Biochemist: The target is an XRE family transcriptional regulator, or possibly one domain of it: MKLHNRVREFRAKHRISQGDLGKAIHSSRQTISLIERGDYAPSIVLALKIAHVFGVPVEEIFKLEEGEEESGE

The starting binder is a nanobody of 117 residues: QLQLVESGGGLVQAGGSMRLSCAASGSISNYYMGWHRQAPGKQRELVAAIVVQATIYDDSVKGRFTISRDNTKNTVYLQMNSLKVEDTAVYYCARKEGSSDDGYLYWGQGTQVTVSS

Predicted structure:
Amino acid sequence: MKLHNRVREFRAKHRISQGDLGKAIHSSRQTISLIERGDYAPSIVLALKIAHVFGVPVEEIFKLEEGEEESGE
Amino acid sequence: QLQLVESGGGLVQAGGSMRLSCAASGSISNYYMGWHRQAPGKQRELVAAIVVQATIYDDSVKGRFTISRDNTKNTVYLQMNSLKVEDTAVYYCARKEGSSDDGYLYWGQGTQVTVSS
Repeated sequence: MKLHNRVREFRAKHRISQGDLGKAIHSSRQTISLIERGDYAPSIVLALKIAHVFGVPVEEIFKLEEGEEESGE
Repeated sequence: QLQLVESGGGLVQAGGSMRLSCAASGSISNYYMGWHRQAPGKQRELVAAIVVQATIYDDSVKGRFTISRDNTKNTVYLQMNSLKVEDTAVYYCARKEGSSDDGYLYWGQGTQVTVSS
């Protein structure tokens, strides 16, 4: 499974920086940067906090890549 | 060119309340809007901000100050309750421009708040 995200898109739409979003969810600019690049999958709590900032369901921002499967081990 | 005009400052006794207003000459919808303050001899510091639908508060004002906005009037408010002498400062309204790390803040002229004991 591969996590896709639209965090950069929503951030640009709302004209806020990575630092602004980080402060709003009690995280760092660096964490936001890693999430946007796909280098770090956020916890469910962090993903929900991001969605709450933007006022949208978490599924509008974070989506598992359809048609791809990973073995459990 | 965006203009931000603060009002509502003045002299108030400790324990009192005051509401600041910031009138913008343009839209404030979907923008970072914030209040900062600068006390004598100190650097300007963030007091409160609206980041999309979230609000941010400095720890020293949590529970006492409330930031809000009215997008139809292009106005941002700062309700200040239980005021303390250490809240004495010039309060500035700000709007952040752009989504880059180097975004510019547009500043108002400031309004003086003086809290007397």

Where do they meet?

Structural biologist: Numbering runs sequentially along each chain, not by an antibody scheme. In the binder's CDR2, V51 rests on target I16, D20 and A24, and V52 on target H14, I16, V53 and F54. Binder Q53 pairs its backbone with that of target V53, while I56 lies against target K23 and A24. In CDR1, Y31 meets target R15 and Y32 meets target D20. In CDR3, K96 and D101 form salt bridges with target D20 and R29 respectively, and the S99 backbone hydrogen bonds to target R11.

These structures and every effect on binding come from a structure prediction model, not from measurement.

Biochemist: With the starting design as the parent, what does the binder mutant Y32W/V52W do?

Structural biologist: It performs about level with the parent in silico. W32 hydrogen bonds to target D20, where tyrosine simply packed. W52 keeps target H14, I16 and F54, gives up V53 and bonds to the F54 backbone. Elsewhere, binder N30 gains a backbone bond to target R15, but binder Q53 loses its backbone pairing and V51 leaves target D20 and A24. Gains and losses may cancel, and the parent stays.

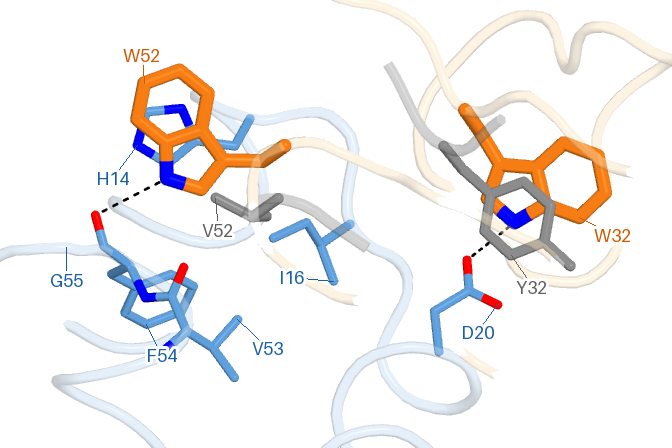
Y32W/V52W beside target H14, I16, D20 and F54, with old side chains gray, new ones orange and target residues blue. Here and below, any dashes link polar atoms that lie close in one sampled model; the text goes by what most predictions agree on, which may be fewer bonds.

Biochemist: What about Y31L/V51Y?

Structural biologist: By the model, that mutant is far less likely to bind. It removes the CDR1 ring lying on target R15 and puts a bulky ring where valine fits against target I16, D20 and A24. No reliable binding pose emerges, so I cannot describe new contacts.

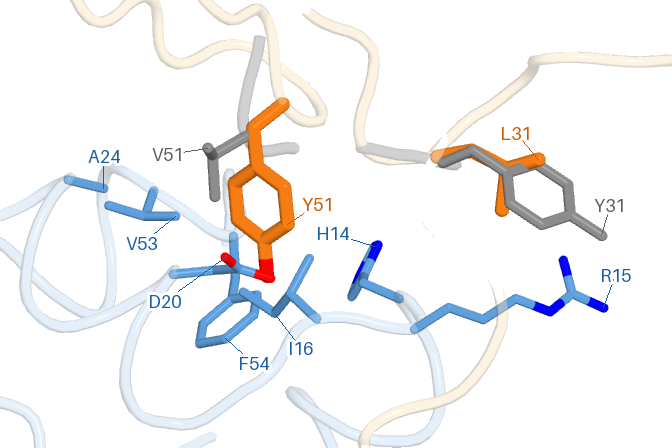
Y31L/V51Y laid onto the parent's pose, near target R15, I16, D20 and A24.

Biochemist: And Q53G/T55A, both in CDR2?

Structural biologist: It underperforms in silico. Binder Q53 bonds to target V53 through its backbone, while T55 has no consistent contact. Glycine could make the same bond, but its flexibility may loosen the loop. The mutant's placement is uncertain, and neither change can be singled out.

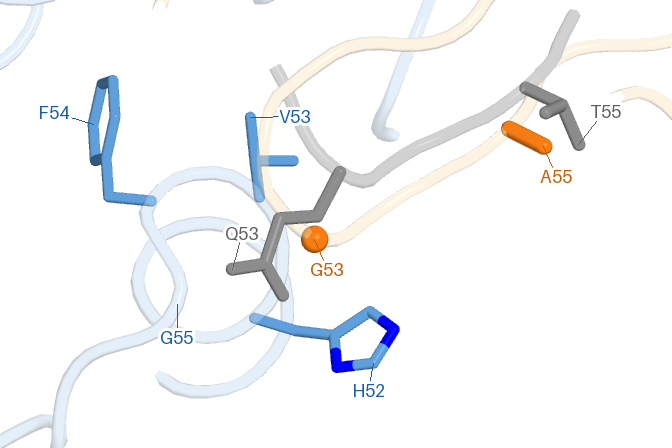
Q53G/T55A next to target H52, V53, F54 and G55.

Biochemist: How does V51Y fare alone?

Structural biologist: The model makes it less likely to bind than the parent. Valine's seat on target I16, D20 and A24 gives way to no dependable pose. I infer that the larger ring is hard to accommodate with the surrounding loops as they are.

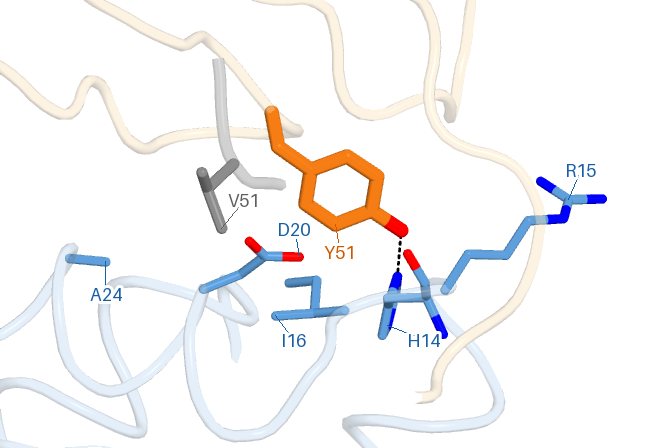
V51Y with target I16, D20 and A24.

Biochemist: What happens with K96S in CDR3?

Structural biologist: This change underperforms in silico. The lysine lies against target D20 and pairs with its negative charge. Serine is short and neutral, so losing that salt bridge is a plausible cause, although the model cannot place the mutant with confidence.

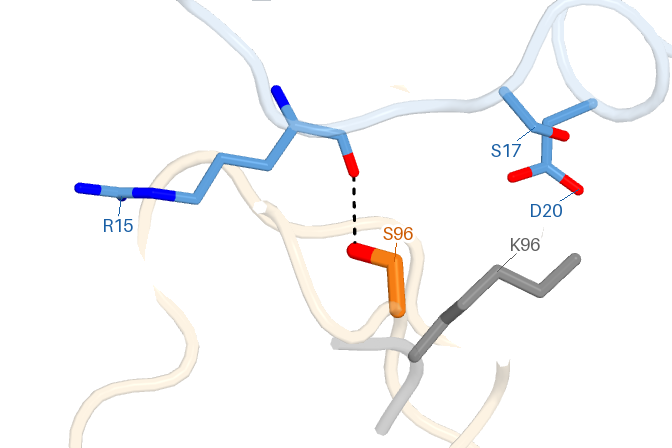
K96S near target R15, S17 and D20.

Biochemist: And G98K/D101Y in the same loop?

Structural biologist: Binding becomes less likely, by the model. Binder G98 only grazes target R15, but D101 forms the salt bridge with target R29. Tyrosine cannot supply that charge, and an added lysine near an arginine may be unwelcome. Without a settled pose, either explanation is open.

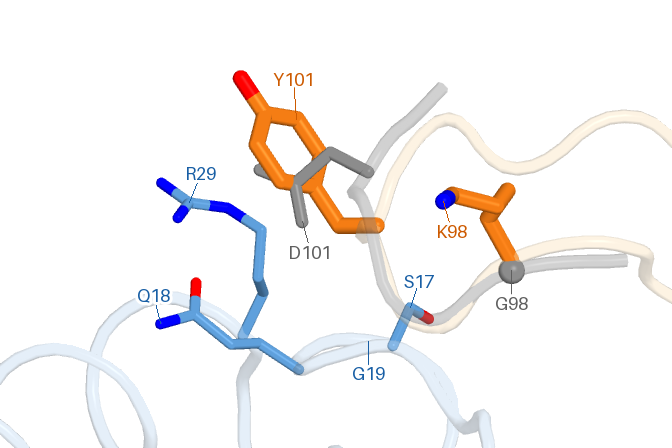
G98K/D101Y beside target S17, Q18, G19 and R29.

Biochemist: What does Y31D do?

Structural biologist: It is about as likely to bind as the parent, by the model. The ring's packing against target R15 dwindles to a faint touch of aspartate on target H14 and R15. Perhaps attraction to the arginine offsets the lost surface. The change is not kept.

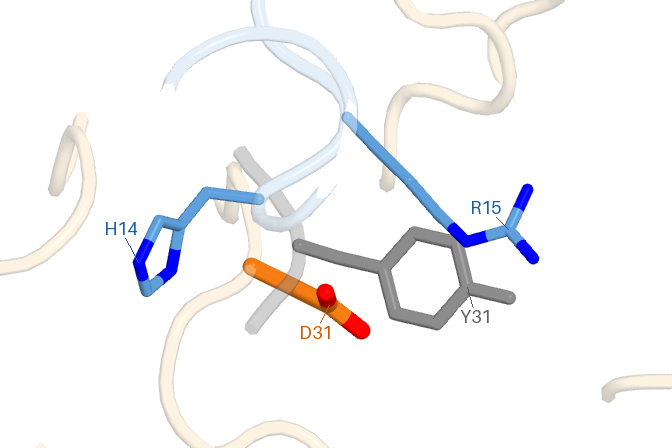
Y31D next to target H14 and R15.

Biochemist: How about V52F?

Structural biologist: In silico, it is roughly a tie. Phenylalanine covers the same target residues as valine: H14, I16, V53 and F54. As in the tryptophan mutant, binder N30 gains a bond to target R15, while binder Q53 loses its backbone pairing and V51 some packing. Extra bulk seems to rearrange contacts without net benefit.

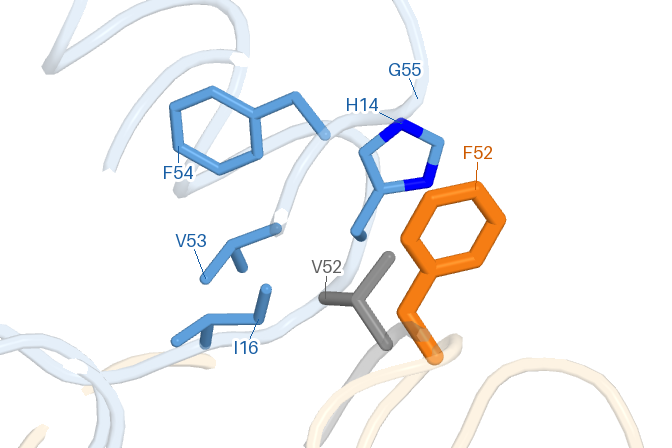
V52F against target H14, I16, V53 and F54.

Biochemist: And Q53D/L105F?

Structural biologist: That pair underperforms in silico. Binder Q53 sits by target V53, whereas L105 in CDR3 has no regular partner. A negative charge may suit this helix end poorly, since backbone carbonyls tend to be exposed there. But the pose is unresolved, and L105F could also contribute.

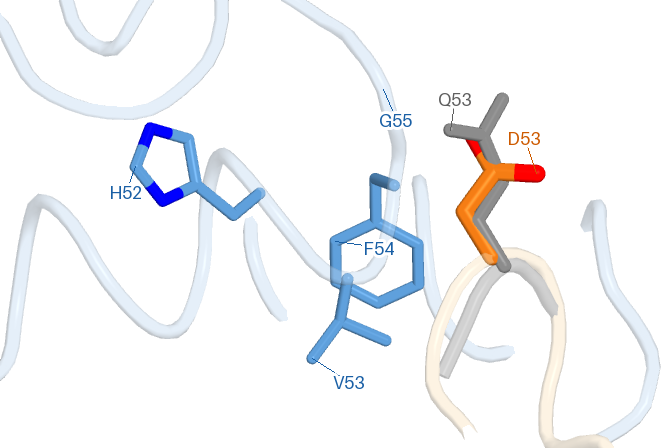
Q53D near target H52, V53, F54 and G55.

Biochemist: What comes of V51L/V52A?

Structural biologist: The modelled likelihood of binding hardly moves. L51 holds target I16 and D20 but not A24, and A52 holds target H14, V53 and F54 but not I16. Binder A54 and I56 pick up packing on target V53 and D20 respectively, which may compensate. The parent is unchanged.

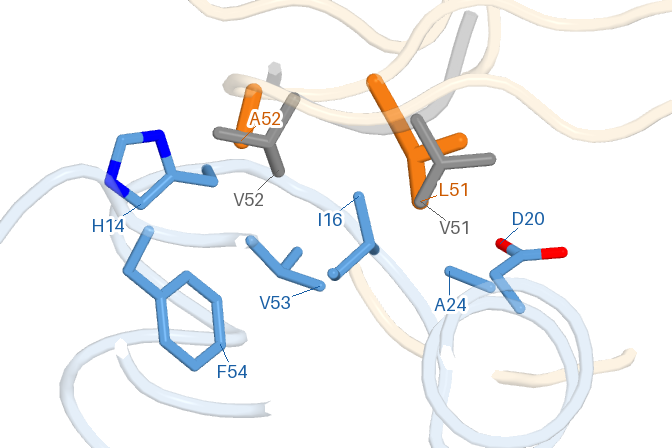
V51L/V52A among target H14, I16, D20, A24, V53 and F54.

Biochemist: What about V51A/S99L?

Structural biologist: It underperforms badly in silico. Alanine offers less surface than valine to target I16, D20 and A24, and leucine adds hydrophobic bulk where the CDR3 backbone bonds to target R11. Either could matter, and there is no trustworthy pose to decide between them.

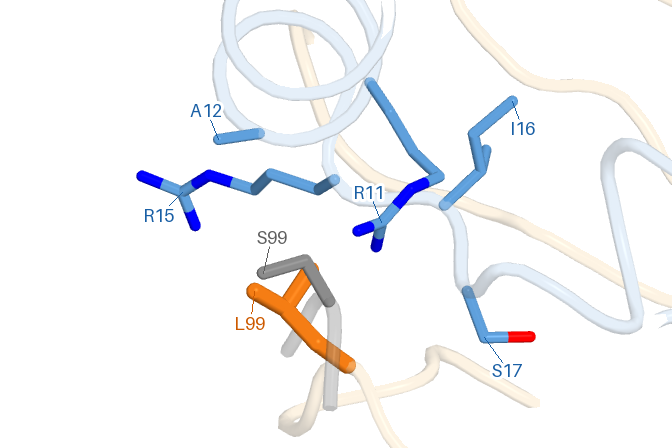
S99L beside target R11, A12, R15, I16 and S17.

Biochemist: And N30L/Y31H in CDR1?

Structural biologist: This mutant roughly matches the parent in silico. Binder position 30 still only brushes the target. H31 keeps a ring against target R15 and adds a hydrogen bond to it, and binder A54 reaches target V53. The added contacts bring no evident advantage, so neither change is carried forward.

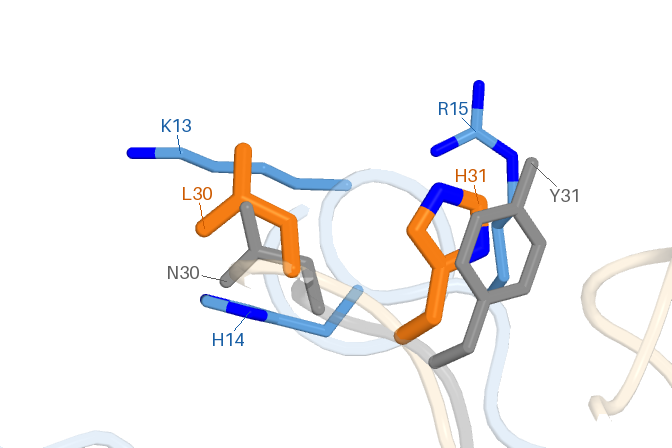
N30L/Y31H near target K13, H14 and R15.

Biochemist: What does Y32P/V51Y do?

Structural biologist: It outperforms the parent in silico and takes its place. The pose shifts: P32 lies on target R15, where Y32 lay on target D20, and Y51 packs against target I16 and D20 while hydrogen bonding to D20. The backbones of binder N30 and Y57 gain bonds to target R15 and K23 respectively, and binder V52 lifts off target H14, I16 and V53.

Since V51Y alone underperforms, proline presumably makes room for it or reshapes CDR1, letting a tyrosine approach target D20 from CDR2 instead. What Y32P does alone is unknown.

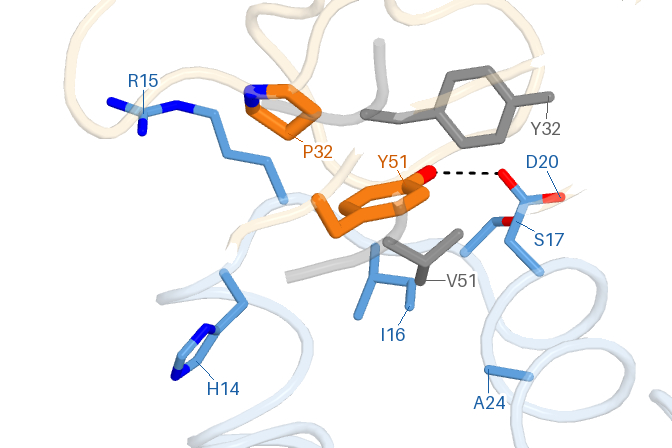
Y32P/V51Y with target R15, I16, D20 and A24.

Biochemist: On that parent, how does Q53R fare?

Structural biologist: It is more likely to bind, by the model, and becomes the parent. In the shifted pose, glutamine merely rests on target V53. Arginine extends across target H52, V53 and G55 and hydrogen bonds to both the side chain and backbone of H52. A long, positive hydrogen bond donor plausibly suits this helix end, consistent with the poorer showing of the mutants carrying glycine or aspartate here.

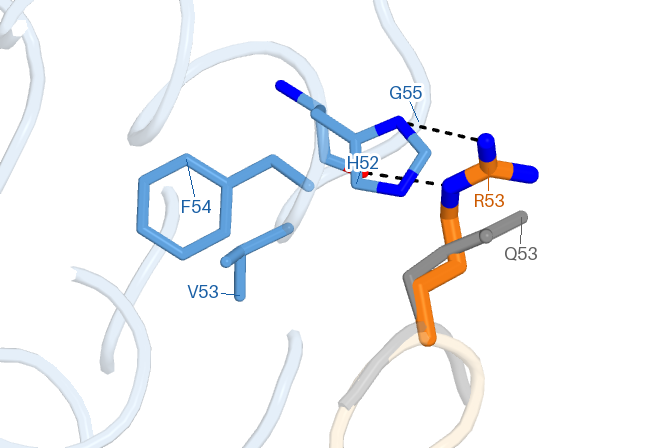
Q53R against target H52, V53, F54 and G55.

Biochemist: And K96E/E97D?

Structural biologist: The model finds it much less likely to bind. In this parent, K96 hydrogen bonds to the backbone of target R15, and the E97 backbone also bonds to that arginine. Glutamate cannot replace lysine as a donor and may be repelled by target D20. That fits the K96S result, but E97D comes along too, and no clear pose remains.

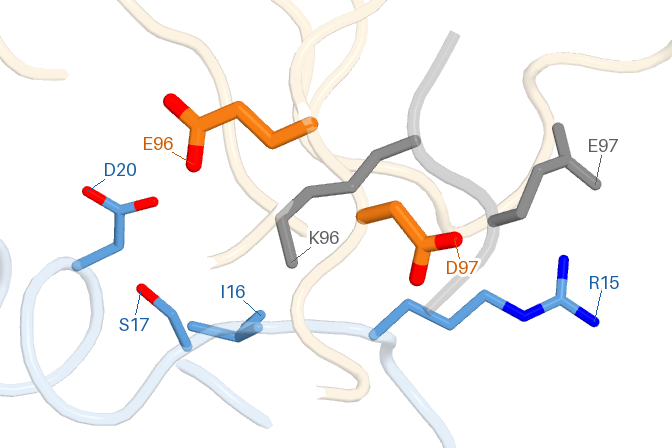
K96E/E97D near target R15, I16, S17 and D20.

Biochemist: What about N30Q/V52A?

Structural biologist: This one outperforms in silico, so both changes join the parent. Q30 makes the same backbone bond to target R15 as asparagine, and binder position 52 has no lasting contact as either valine or alanine. The contacts do not explain the gain.

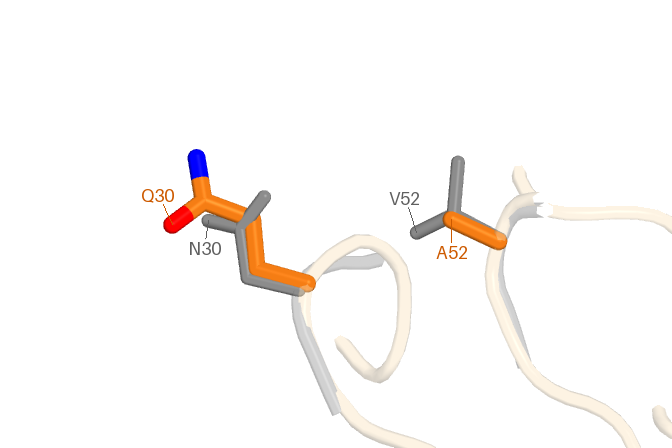
N30Q/V52A, with no target residue close enough to be drawn.

Biochemist: What does Y51I do?

Structural biologist: It leaves the binder less likely to bind, by the model. Isoleucine still lies against target I16 and D20 but cannot hydrogen bond to D20. Binder A52 gains packing on target H14 and V53, and binder R53 a backbone bond with target V53, without making up the difference. That suggests the tyrosine's hydroxyl or reach matters in this pose.

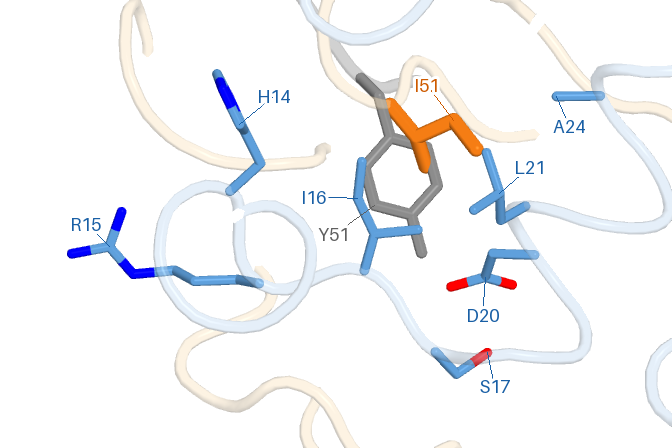
Y51I among target I16, S17, D20, L21 and A24.

Biochemist: And Y31H/E97L?

Structural biologist: It underperforms by a wide margin in silico. H31 only skims target R15, where tyrosine packed. L97 keeps the backbone bond to that arginine but removes a negative charge near it, and binder D101 loses its salt bridge with target R29. Histidine is tolerated alongside N30L in the starting design, so the cause may be E97L, the shifted pose's demands on position 31, or both.

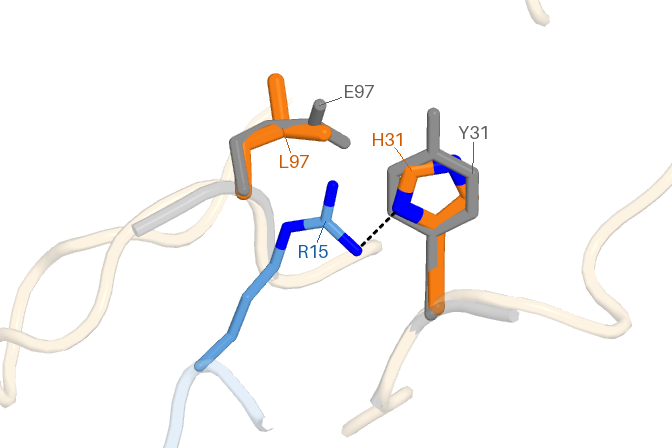
Y31H/E97L beside target R15.

Biochemist: How does S100Y fare?

Structural biologist: By the model, binding is far less likely. This CDR3 serine makes only glancing contact with target S17, and with tyrosine there the binder has no well-defined placement. The ring may crowd the interface or distort the loop, so a light contact need not mean spare room.

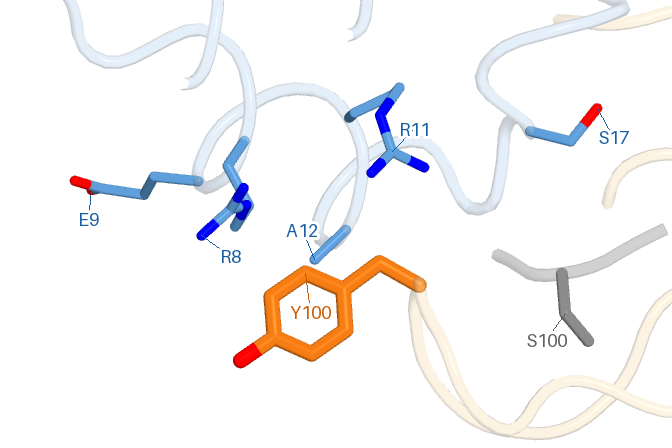
S100Y laid onto the parent's pose, near target R8, E9, R11, A12 and S17.

Biochemist: Which design comes out best overall?

Structural biologist: The one carrying N30Q/Y32P/V51Y/V52A/Q53R. It far outperforms the starting design in silico, and its interface is predicted with confidence. Its sequence is: QLQLVESGGGLVQAGGSMRLSCAASGSISQYPMGWHRQAPGKQRELVAAIYARATIYDDSVKGRFTISRDNTKNTVYLQMNSLKVEDTAVYYCARKEGSSDDGYLYWGQGTQVTVSS

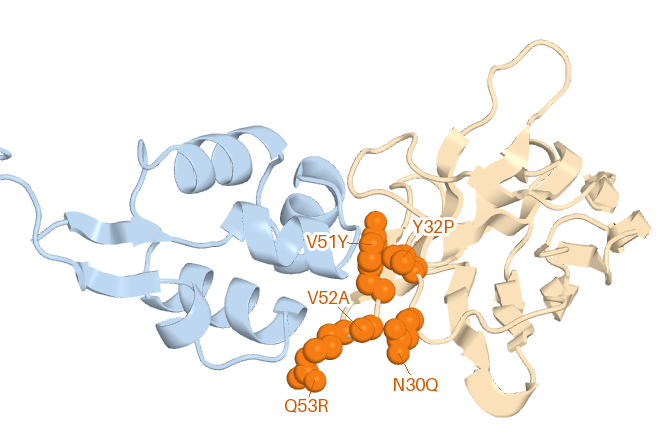
The whole final complex, with the target pale blue, the binder pale orange and side chains that differ from the start as orange spheres.

Biochemist: So what does this target want from a binder?

Structural biologist: The predictions favor surrounding target R15. Binder Y31, P32 and S99 pack against it, the Q30 and E97 backbones hydrogen bond to it, and K96 bonds to its backbone. Nearby, binder S99 and D101 bond to target S17, and the acidic D101 pairs with target R29, despite lying close to the like charge of target D20.

In CDR2, they favor a tyrosine at 51 that covers target I16 and bonds to D20, though it helps only in the company of binder P32. They also favor arginine at 53, lying over target V53 and G55. Its bonds to target H52 do not persist in the final model, so its reach may matter more. The hydrophobic I56 covers target D20, K23 and A24.

Extra bulk at binder position 52 brings no predicted gain. The predictions argue against giving up lysine at 96 or putting a large ring at 100. More tentatively, because those changes come in pairs, they also disfavor leucine at 99 and hydrophobic replacements for the acids at 97 and 101.